Mutating a nanobody against dTTP/UTP pyrophosphatase

The target is dTTP/UTP pyrophosphatase.

Target sequence: MSLFAPPIGFVADTRPLILASSSPRRRELLDRYGYAFTVVEPDPTAECGICSRETPPELVARLAYQKAANVIDKLDRGLVLGCDTVAECVGIVLGKPENREHAREMLRRLRGREHSVYSGLCLWDKESANRIVRVDVSKLWMDAIGDSDLEAYLDTDQWVGKAGAFGFQDGPDWIHLRAGSPTNVVGLPMELLADSLTRM

Starting nanobody, numbered sequentially along the chain: QLQLVESGGGLVQPGGSLRLSCEASGFAVSSWTMYWYRQAPGKQRELVAFITKKGKIDYADSVKGRFTISRDNAKNTVYLQMNSLRPEDTAIYYCVTIGTMNGRLFLYWGKGTPVTVSS

Co-folded model of the target and the binder:
């Protein structure tokens, strides 16, 4: 059954879909768009990043592939979806803040600047051995908020556990999507997924 | 229950104007940032304009000075006034919102309204 709103990022497919991710947001997006799927978590070693010269698109492509590869070995059949998402500002990949001070430094780096969200997406069909690896990019802008607005935000819990110290979907009035897919920013580029399904 | 419905598209000559409407049902347009996106045949969907819940507005560079987004909370409607239209503005225009409500993700796209700019 399709979602209440038309599911732009949905393509019907008869192959069993396996999400190689523990991300609640990726599960929520697949559910929201009407996909039937199961979850098989990749081993933690599938996220090992030993290559220090990767650009953000290379990084997310490799990690999406590695997650799918880890899960595909556990299956007899099915279509595995691997995905990895990073935020990047002025050449620096942004992780989750360790504490309030780290969040403050991240937000100071972001304010008044454009930043990018990259997702790698891997689809791997076990039976055919066909696979596709693609990357999606969204562009975001953070207003040049003053220190008082920044500290007021840090007084909330909305920065905790979030890459770049913010959640776009939580609706801060000073973060704006300027280009690309909003679902990519949430953690799974649903439009790219649908297009990729048509190519498999 | 929850939906976005675009209207006001059509065929127009270069240099002309159109006003698109996006009427929301089941939630208030002032609750989340409202976006206009467009998709030309064979191209990726691109952002056109947005208006935040506090009323901050911005536009894609390609439409700045020609398009104006606005919001009427009493009619629960977001508008896109498109002036000085060019052939490259030909696309299906979509009204979009994304956010969280009570800790759950919501995402709504309208069905789109087609705009054709040609002589």
């Amino acid at each position: 059954m399709s979602l209440f709103a038309p599911p732009i990022g949905f393509v019907a497919d008869t192959r069993p879909l396996i999400l190689a991710s523990s991300s609640p947001r990726r599960r929520e997006l697949l559910d929201r768009y009407g996909y039937a799927f199961t979850v098989v978590e990749p081993d933690p070693t599938a996220e090992c990043g030993i290559c220090s010269r990767e650009t953000p698109p290379e990084l997310v492509a490799r990690l999406a592939y590695q997650k799918a590869a880890n899960v595909i070995d556990k299956l007899d059949r099915g279509l595995v979806l691997g995905c990895d998402t990073v935020a990047e500002c002025v050449g620096i990949v942004l992780g989750k803040p360790e504490n309030r001070e780290h969040a403050r430094e991240m937000l100071r780096r972001l304010r008044g600047r454009e930043h990018s969200v990259y997702s790698g997406l891997c689809l791997w069909d076990k039976e055919s051995a066909n696979r596709i690896v693609r990357v999606d990019v969204s562009k975001l802008w953070m207003d040049a908020i003053g220190d008082s607005d920044l500290e007021a935000y840090l007084d909330t819990d909305q920065w905790v556990g979030k890459a770049g110290a913010f959640g776009f979907q939580d609706g801060p009035d000073w973060i704006h999507l300027r280009a690309g897919s909003p679902t990519n920013v949430v953690g799974l580029p649903m439009e790219l997924l649908a297009d990729s399904l048509t190519r498999m | 229950q929850l939906q976005l419905v675009e209207s006001g598209g059509g065929l127009v000559q270069p240099g002309g104007s159109l006003r698109l409407s996006c009427e929301a049902s089941g939630f208030a347009v002032s609750s989340w940032t409202m976006y206009w996106y467009r998709q030309a045949p064979g191209k990726q969907r691109e952002l056109v304009a947005f208006i935040t819940k506090k009323g901050k507005i911005d536009y894609a560079d390609s439409v700045k000075g020609r398009f104006t987004i606005s919001r009427d909370n009493a009619k629960n409607t977001v508008y896109l006034q498109m002036n000085s239209l060019r052939p490259e503005d030909t696309a299906i225009y979509y009204c979009v919102t994304i956010g969280t409500m009570n800790g759950r993700l919501f995402l709504y796209w309208g069905k789109g309204t087609p705009v054709t700019v040609s002589s």

All structures and binding effects described here are predicted by computation, and none has been measured.

The starting nanobody is the first template, the design against which mutants are compared. Its CDR2 mutation K54Y is predicted to be damaging. K54 lies against the target's D173, and with tyrosine there the nanobody cannot be placed reliably. Losing a positive charge beside an acidic residue is a plausible cause.

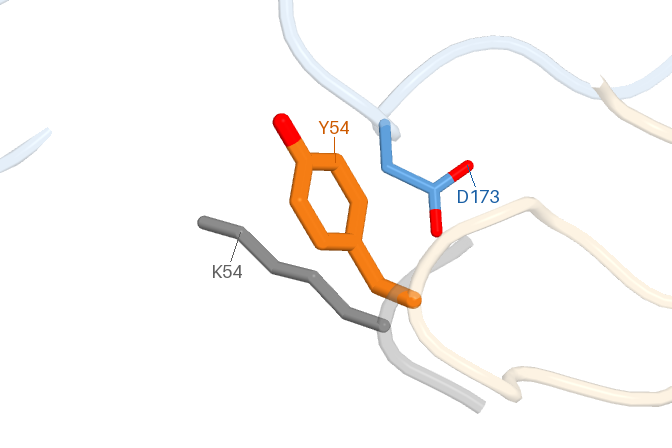
K54Y beside target D173, with the old side chain gray, the new one orange and the target blue. These views use one predicted model apiece and draw its polar contacts as dashes; the text goes by what most predictions agree on, which may be fewer bonds.

T52W+T100Y is also predicted to be damaging. In the template, T52 in CDR2 hydrogen-bonds to target D173, while T100 in CDR3 makes a backbone-to-backbone hydrogen bond with target Q169. The mutant has no dependable binding mode. Either aromatic ring may be too bulky for a site that holds threonine.

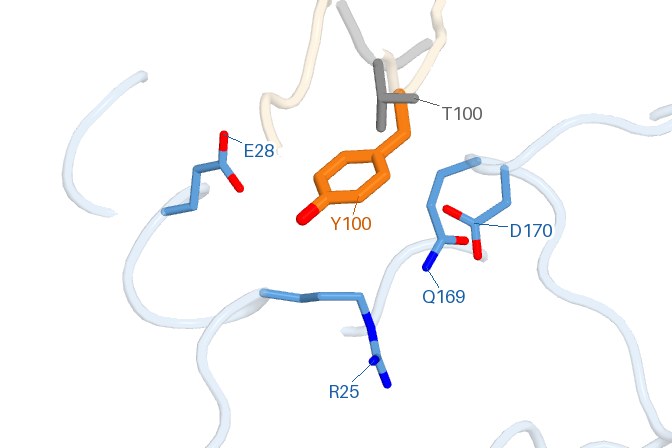
T100Y with target R25, E28, Q169 and D170.

Within CDR3, T100H+L105Q is predicted to be damaging. T100 rests on target Q169, and L105 lies across target E28 and L29, with a backbone hydrogen bond to E28. The new complex is too uncertain to show what replaces these contacts or which mutation is responsible.

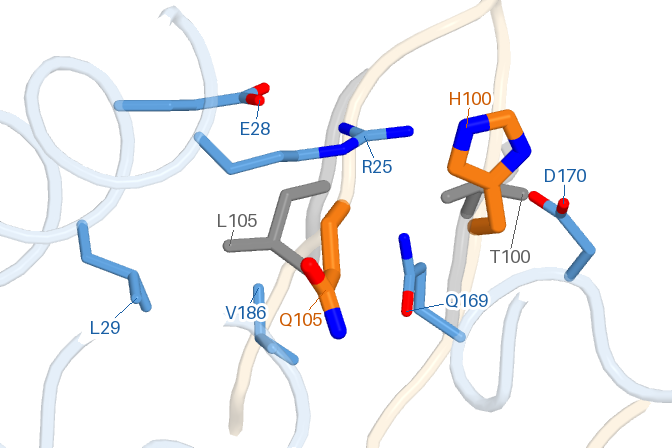
T100H+L105Q overlaid on the template's pose, near target E28, L29 and Q169.

For K53H+F106Q, the prediction is again a damaging effect. K53 in CDR2 only grazes target G171 and D173, and F106 in CDR3 just reaches target R32. Such marginal contacts do not explain why the mutant lacks a clear placement.

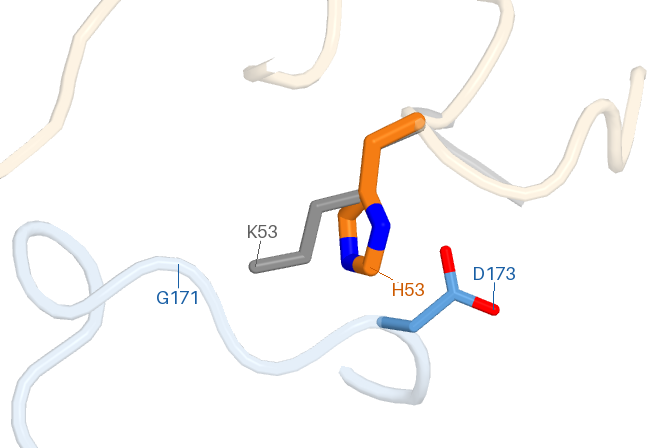
K53H near target G171 and D173.

Y35F+T100K is predicted to be damaging. Y35 in CDR1 sits against target L177 and loses its hydroxyl, while T100, beside target Q169, becomes long and charged. No trustworthy complex emerges, and either change could be at fault.

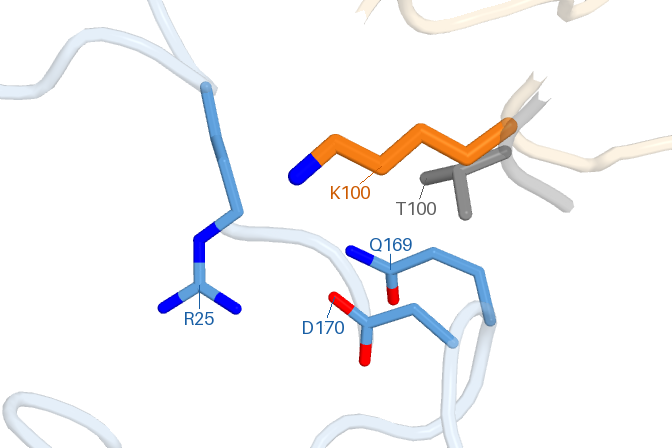
T100K with target R25, Q169 and D170.

The CDR2 mutation D58S is predicted to be tolerated, with no clear gain, so the template stays. D58 forms a salt bridge with target R178, whereas serine makes no lasting contact. Elsewhere, the nanobody's T100 gains a hydrogen bond to target D170. Either the salt bridge is worth little or the new bond offsets its loss.

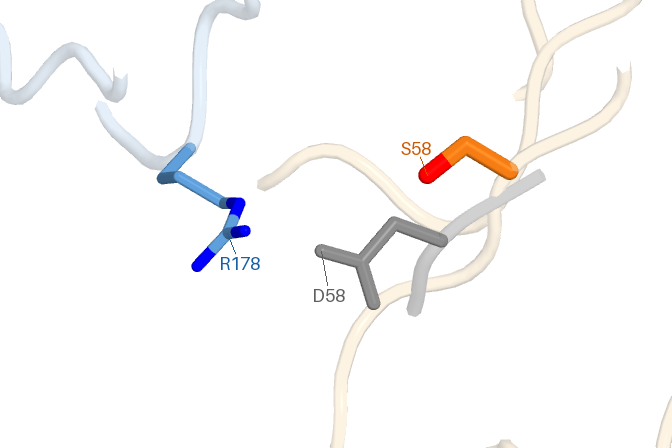
D58S beside target R178.

At the same position, D58W is predicted to be strongly advantageous and becomes the template. Tryptophan lies against target R178 in place of the salt bridge. The nanobody's Y37 also gains contact with target P182, and its T100 bonds to target D170. Since serine removes the same charge and gains the same bond without benefit, the ring is the likely source of the improvement. A broad aromatic face can cover an arginine and interact favorably with its charge.

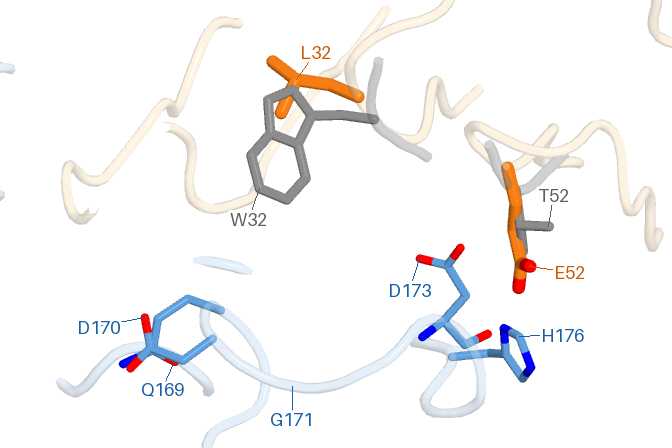
T52E+W32L near target Q169, D170, D173 and H176.

Tried just before D58W, and so compared with the starting nanobody, W32L+T52E is predicted to be damaging. W32 in CDR1 has no persistent target contact, while T52 hydrogen-bonds to target D173. The mutant's placement is unresolved, but glutamate may be repelled by that aspartate. Of these two mutants, only D58W is carried forward.

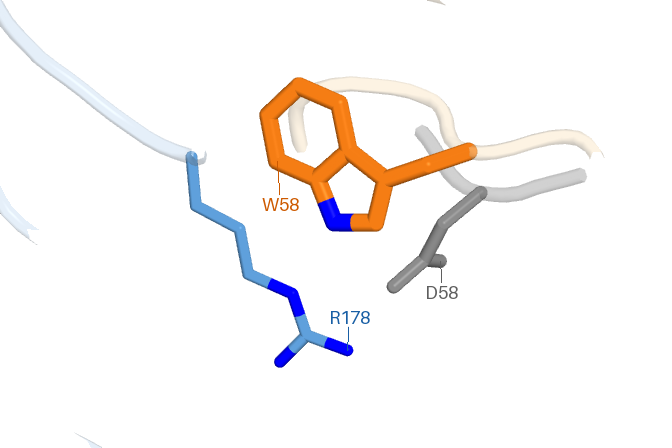
D58W beside target R178.

Against the new template, W58D+M101L is predicted to be severely damaging. It takes the tryptophan off target R178 and alters M101, a CDR3 residue with no stable target contact. No reliable complex remains. Undoing D58W probably accounts for much of the loss, although M101L is not tested alone.

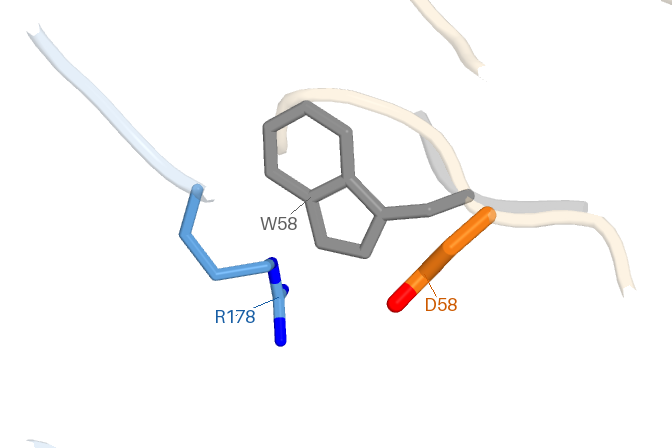
W58D beside target R178.

Y35D+V96T is predicted to be highly damaging. Y35 covers target L177, and V96 in CDR3 lightly brushes target P182. The new contacts cannot be read with confidence, but both mutations bring polar groups toward nonpolar surface, where burying an aspartate would be especially costly.

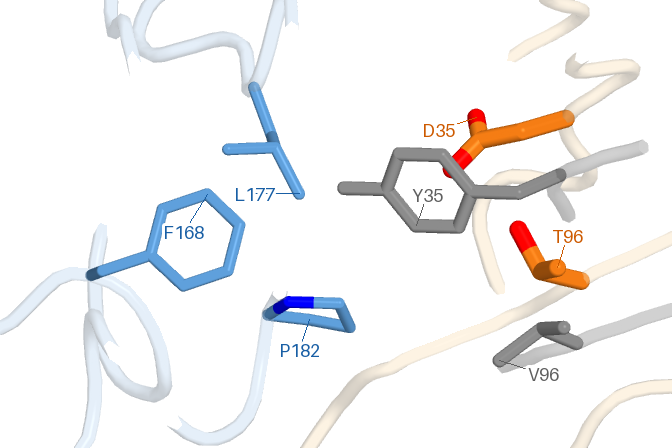
Y35D+V96T with target F168, L177 and P182.

A severely damaging effect is also predicted for Y35F+G103N, which finds no convincing position on the target. In the template, Y35 meets target L177, and G103 in CDR3 skims target R25 and E28. Both mutants containing Y35F fare poorly, so the hydroxyl may matter, but the loop could equally need glycine's flexibility.

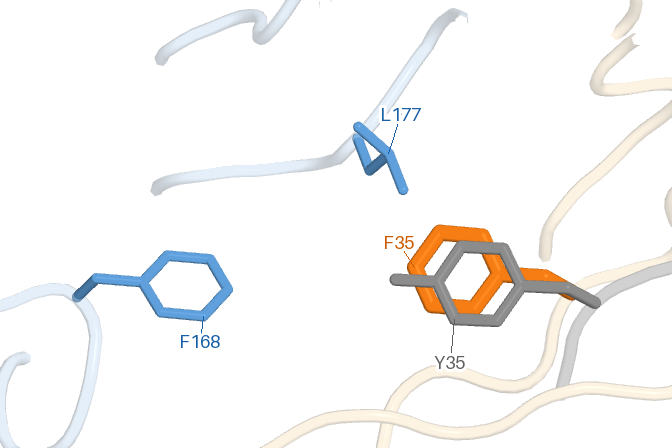
Y35F near target F168 and L177.

F50I+L105R is predicted to be strongly damaging. F50 in CDR2 leans on target H176, while L105 contacts target E28 and L29 and bonds through its backbone to target R32. The mutant's arrangement is uncertain. Losing the aromatic ring or crowding in a long arginine could each be the cause.

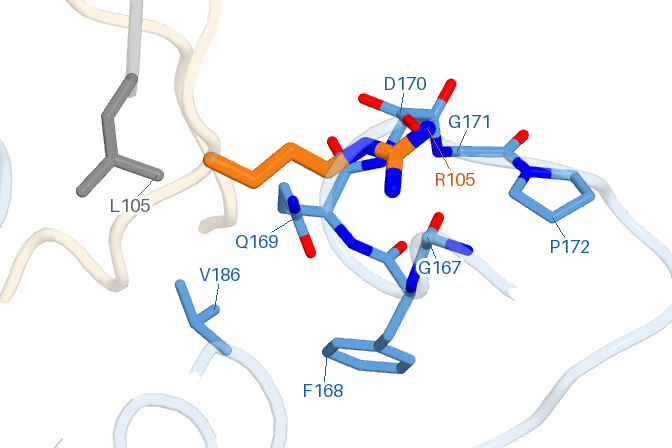
L105R overlaid on the template's pose, near target F168, Q169, D170 and V186.

T52S+L107V is predicted to be advantageous, and both mutations join W58 in the template. Serine keeps threonine's hydrogen bond to target D173, and V107 in CDR3 sits against target Y33 and T183 as leucine does. The nanobody's T100 trades its bond to target D170 for one to the backbone of target Q169. Its Y37 loses contact with target P182, and its W109 loses a bond to target Y33. These shifts do not readily explain the gain.

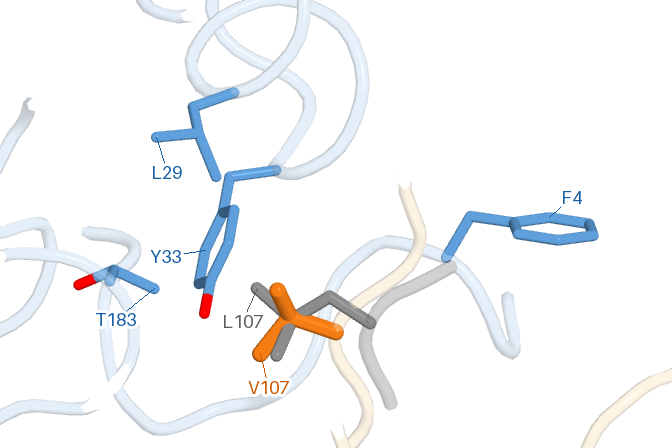
L107V among target F4, L29, Y33 and T183.

The reversion S52T is predicted to be tolerated, with essentially no change, and the template keeps serine. Both residues hydrogen-bond to target D173, and the nanobody's L105 adds a contact with target Q169. Because either hydroxyl side chain serves, the preceding gain probably belongs to L107V, whose shorter side chain may fit more comfortably.

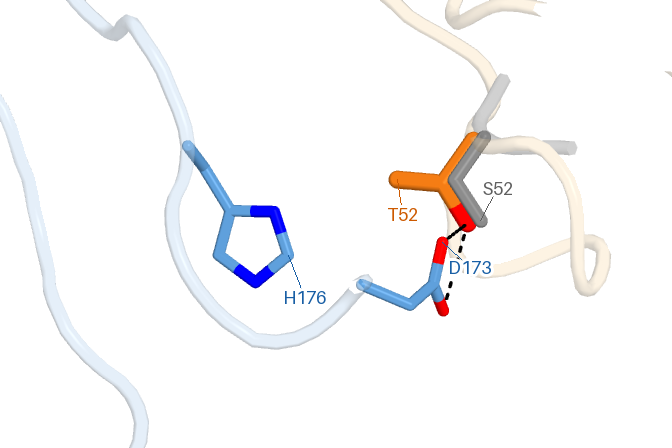
S52T with target D173 and H176.

In CDR3, R104K+V107N is predicted to be damaging. Lysine loses R104's faint contact with target E28. Asparagine stays against target Y33 and adds a hydrogen bond to it, but leaves target T183, which the nanobody's I98 now touches. Position 107 may prefer a nonpolar side chain, though R104K could share the blame. An extra hydrogen bond does not guarantee a gain.

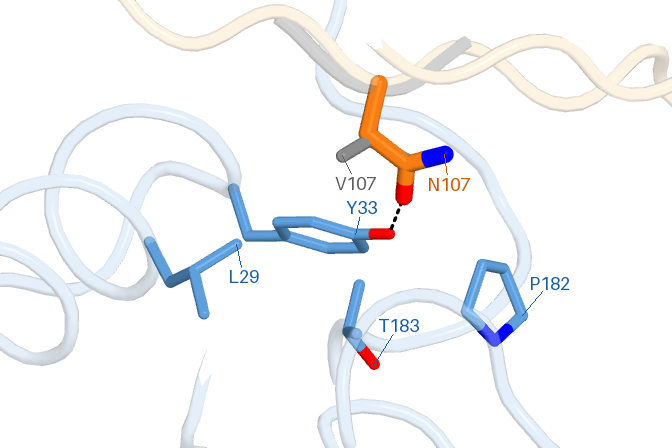
V107N among target L29, Y33, P182 and T183.

K54R+L105T is predicted to be advantageous and becomes the template. Arginine keeps lysine's contact and positive charge beside target D173. Threonine gives up leucine's contacts with target E28 and L29, retains target V186 and adds target Q169. The nanobody's R104 now settles against target E28, and its Y37 and V107 reach target P182. A smaller residue at 105 may let CDR3 seat more closely, but neither mutation is isolated.

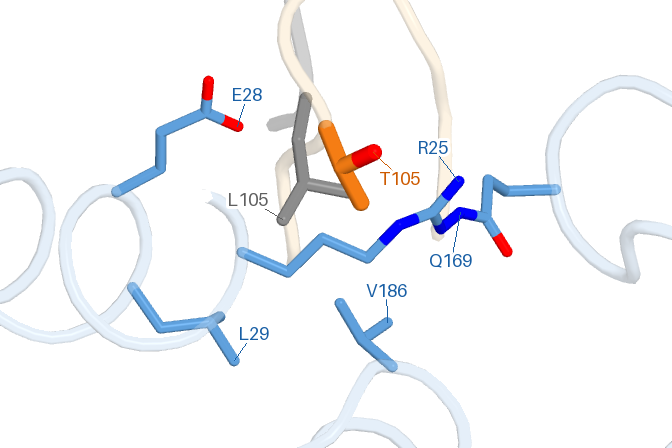
L105T with target E28, L29, Q169 and V186.

K53R is predicted to be tolerated but neutral, so it is not kept. K53 already rests on target D173. Arginine adds a salt bridge to it and hydrogen bonding to the backbone of target G171 and P172. The added contacts bring no evident benefit, perhaps because these polar groups must give up water to pair.

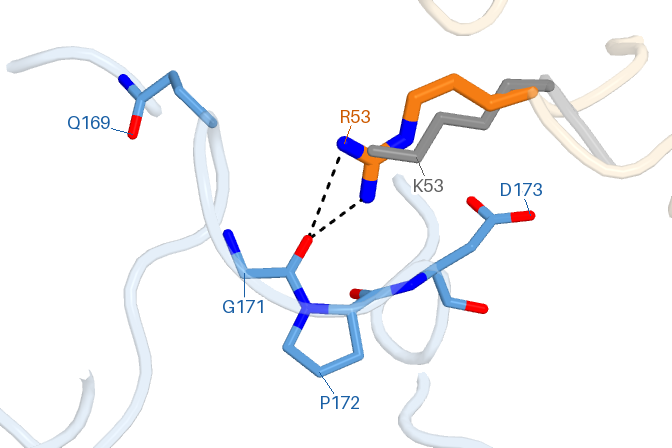
K53R near target Q169, G171, P172 and D173.

The best design is T52S+K54R+D58W+L105T+L107V. Together these mutations are predicted to be strongly advantageous over the start, and the interface is modelled with confidence.

Final nanobody: QLQLVESGGGLVQPGGSLRLSCEASGFAVSSWTMYWYRQAPGKQRELVAFISKRGKIWYADSVKGRFTISRDNAKNTVYLQMNSLRPEDTAIYYCVTIGTMNGRTFVYWGKGTPVTVSS

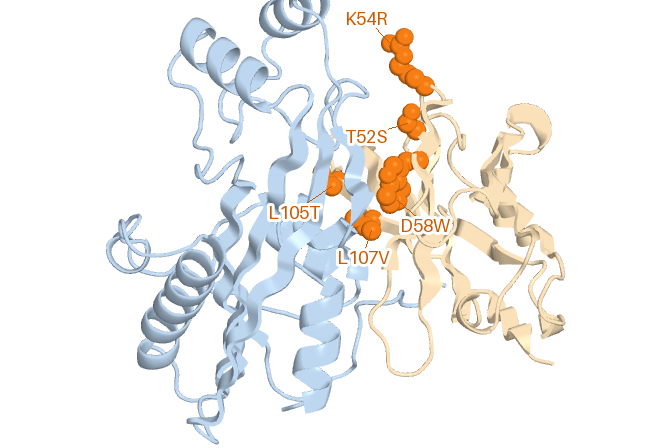
The final complex, with the target pale blue, the nanobody pale orange and the mutated side chains as orange spheres.

Against this target, the predictions most clearly favor tryptophan at nanobody position 58, covering target R178. Around target D173, they favor a small hydroxyl side chain at nanobody position 52 and a positive one at 54. In CDR3 they lean toward compact residues: valine at 107 against target P182 and T183 and, less certainly, threonine at 105 against target Q169 and V186.

These choices build on contacts retained from the start: the nanobody's Y35 on target L177, F50 on target H176, I98 on target F168 and P182, and K56 paired with target D143. Framework residues take part too, with Y37 bonding to the backbone of target G180 and W109 lying on target I8 and P182.

The predictions argue against tyrosine at nanobody position 54 and against giving up W58. On the weaker evidence of paired mutations, they also discourage bulky or acidic residues at 52, larger residues at 100, glutamine or arginine at 105, asparagine at 107, and replacing Y35 or F50. Overall, they favor side chains that fit the target's surface over those that simply add polar bonds.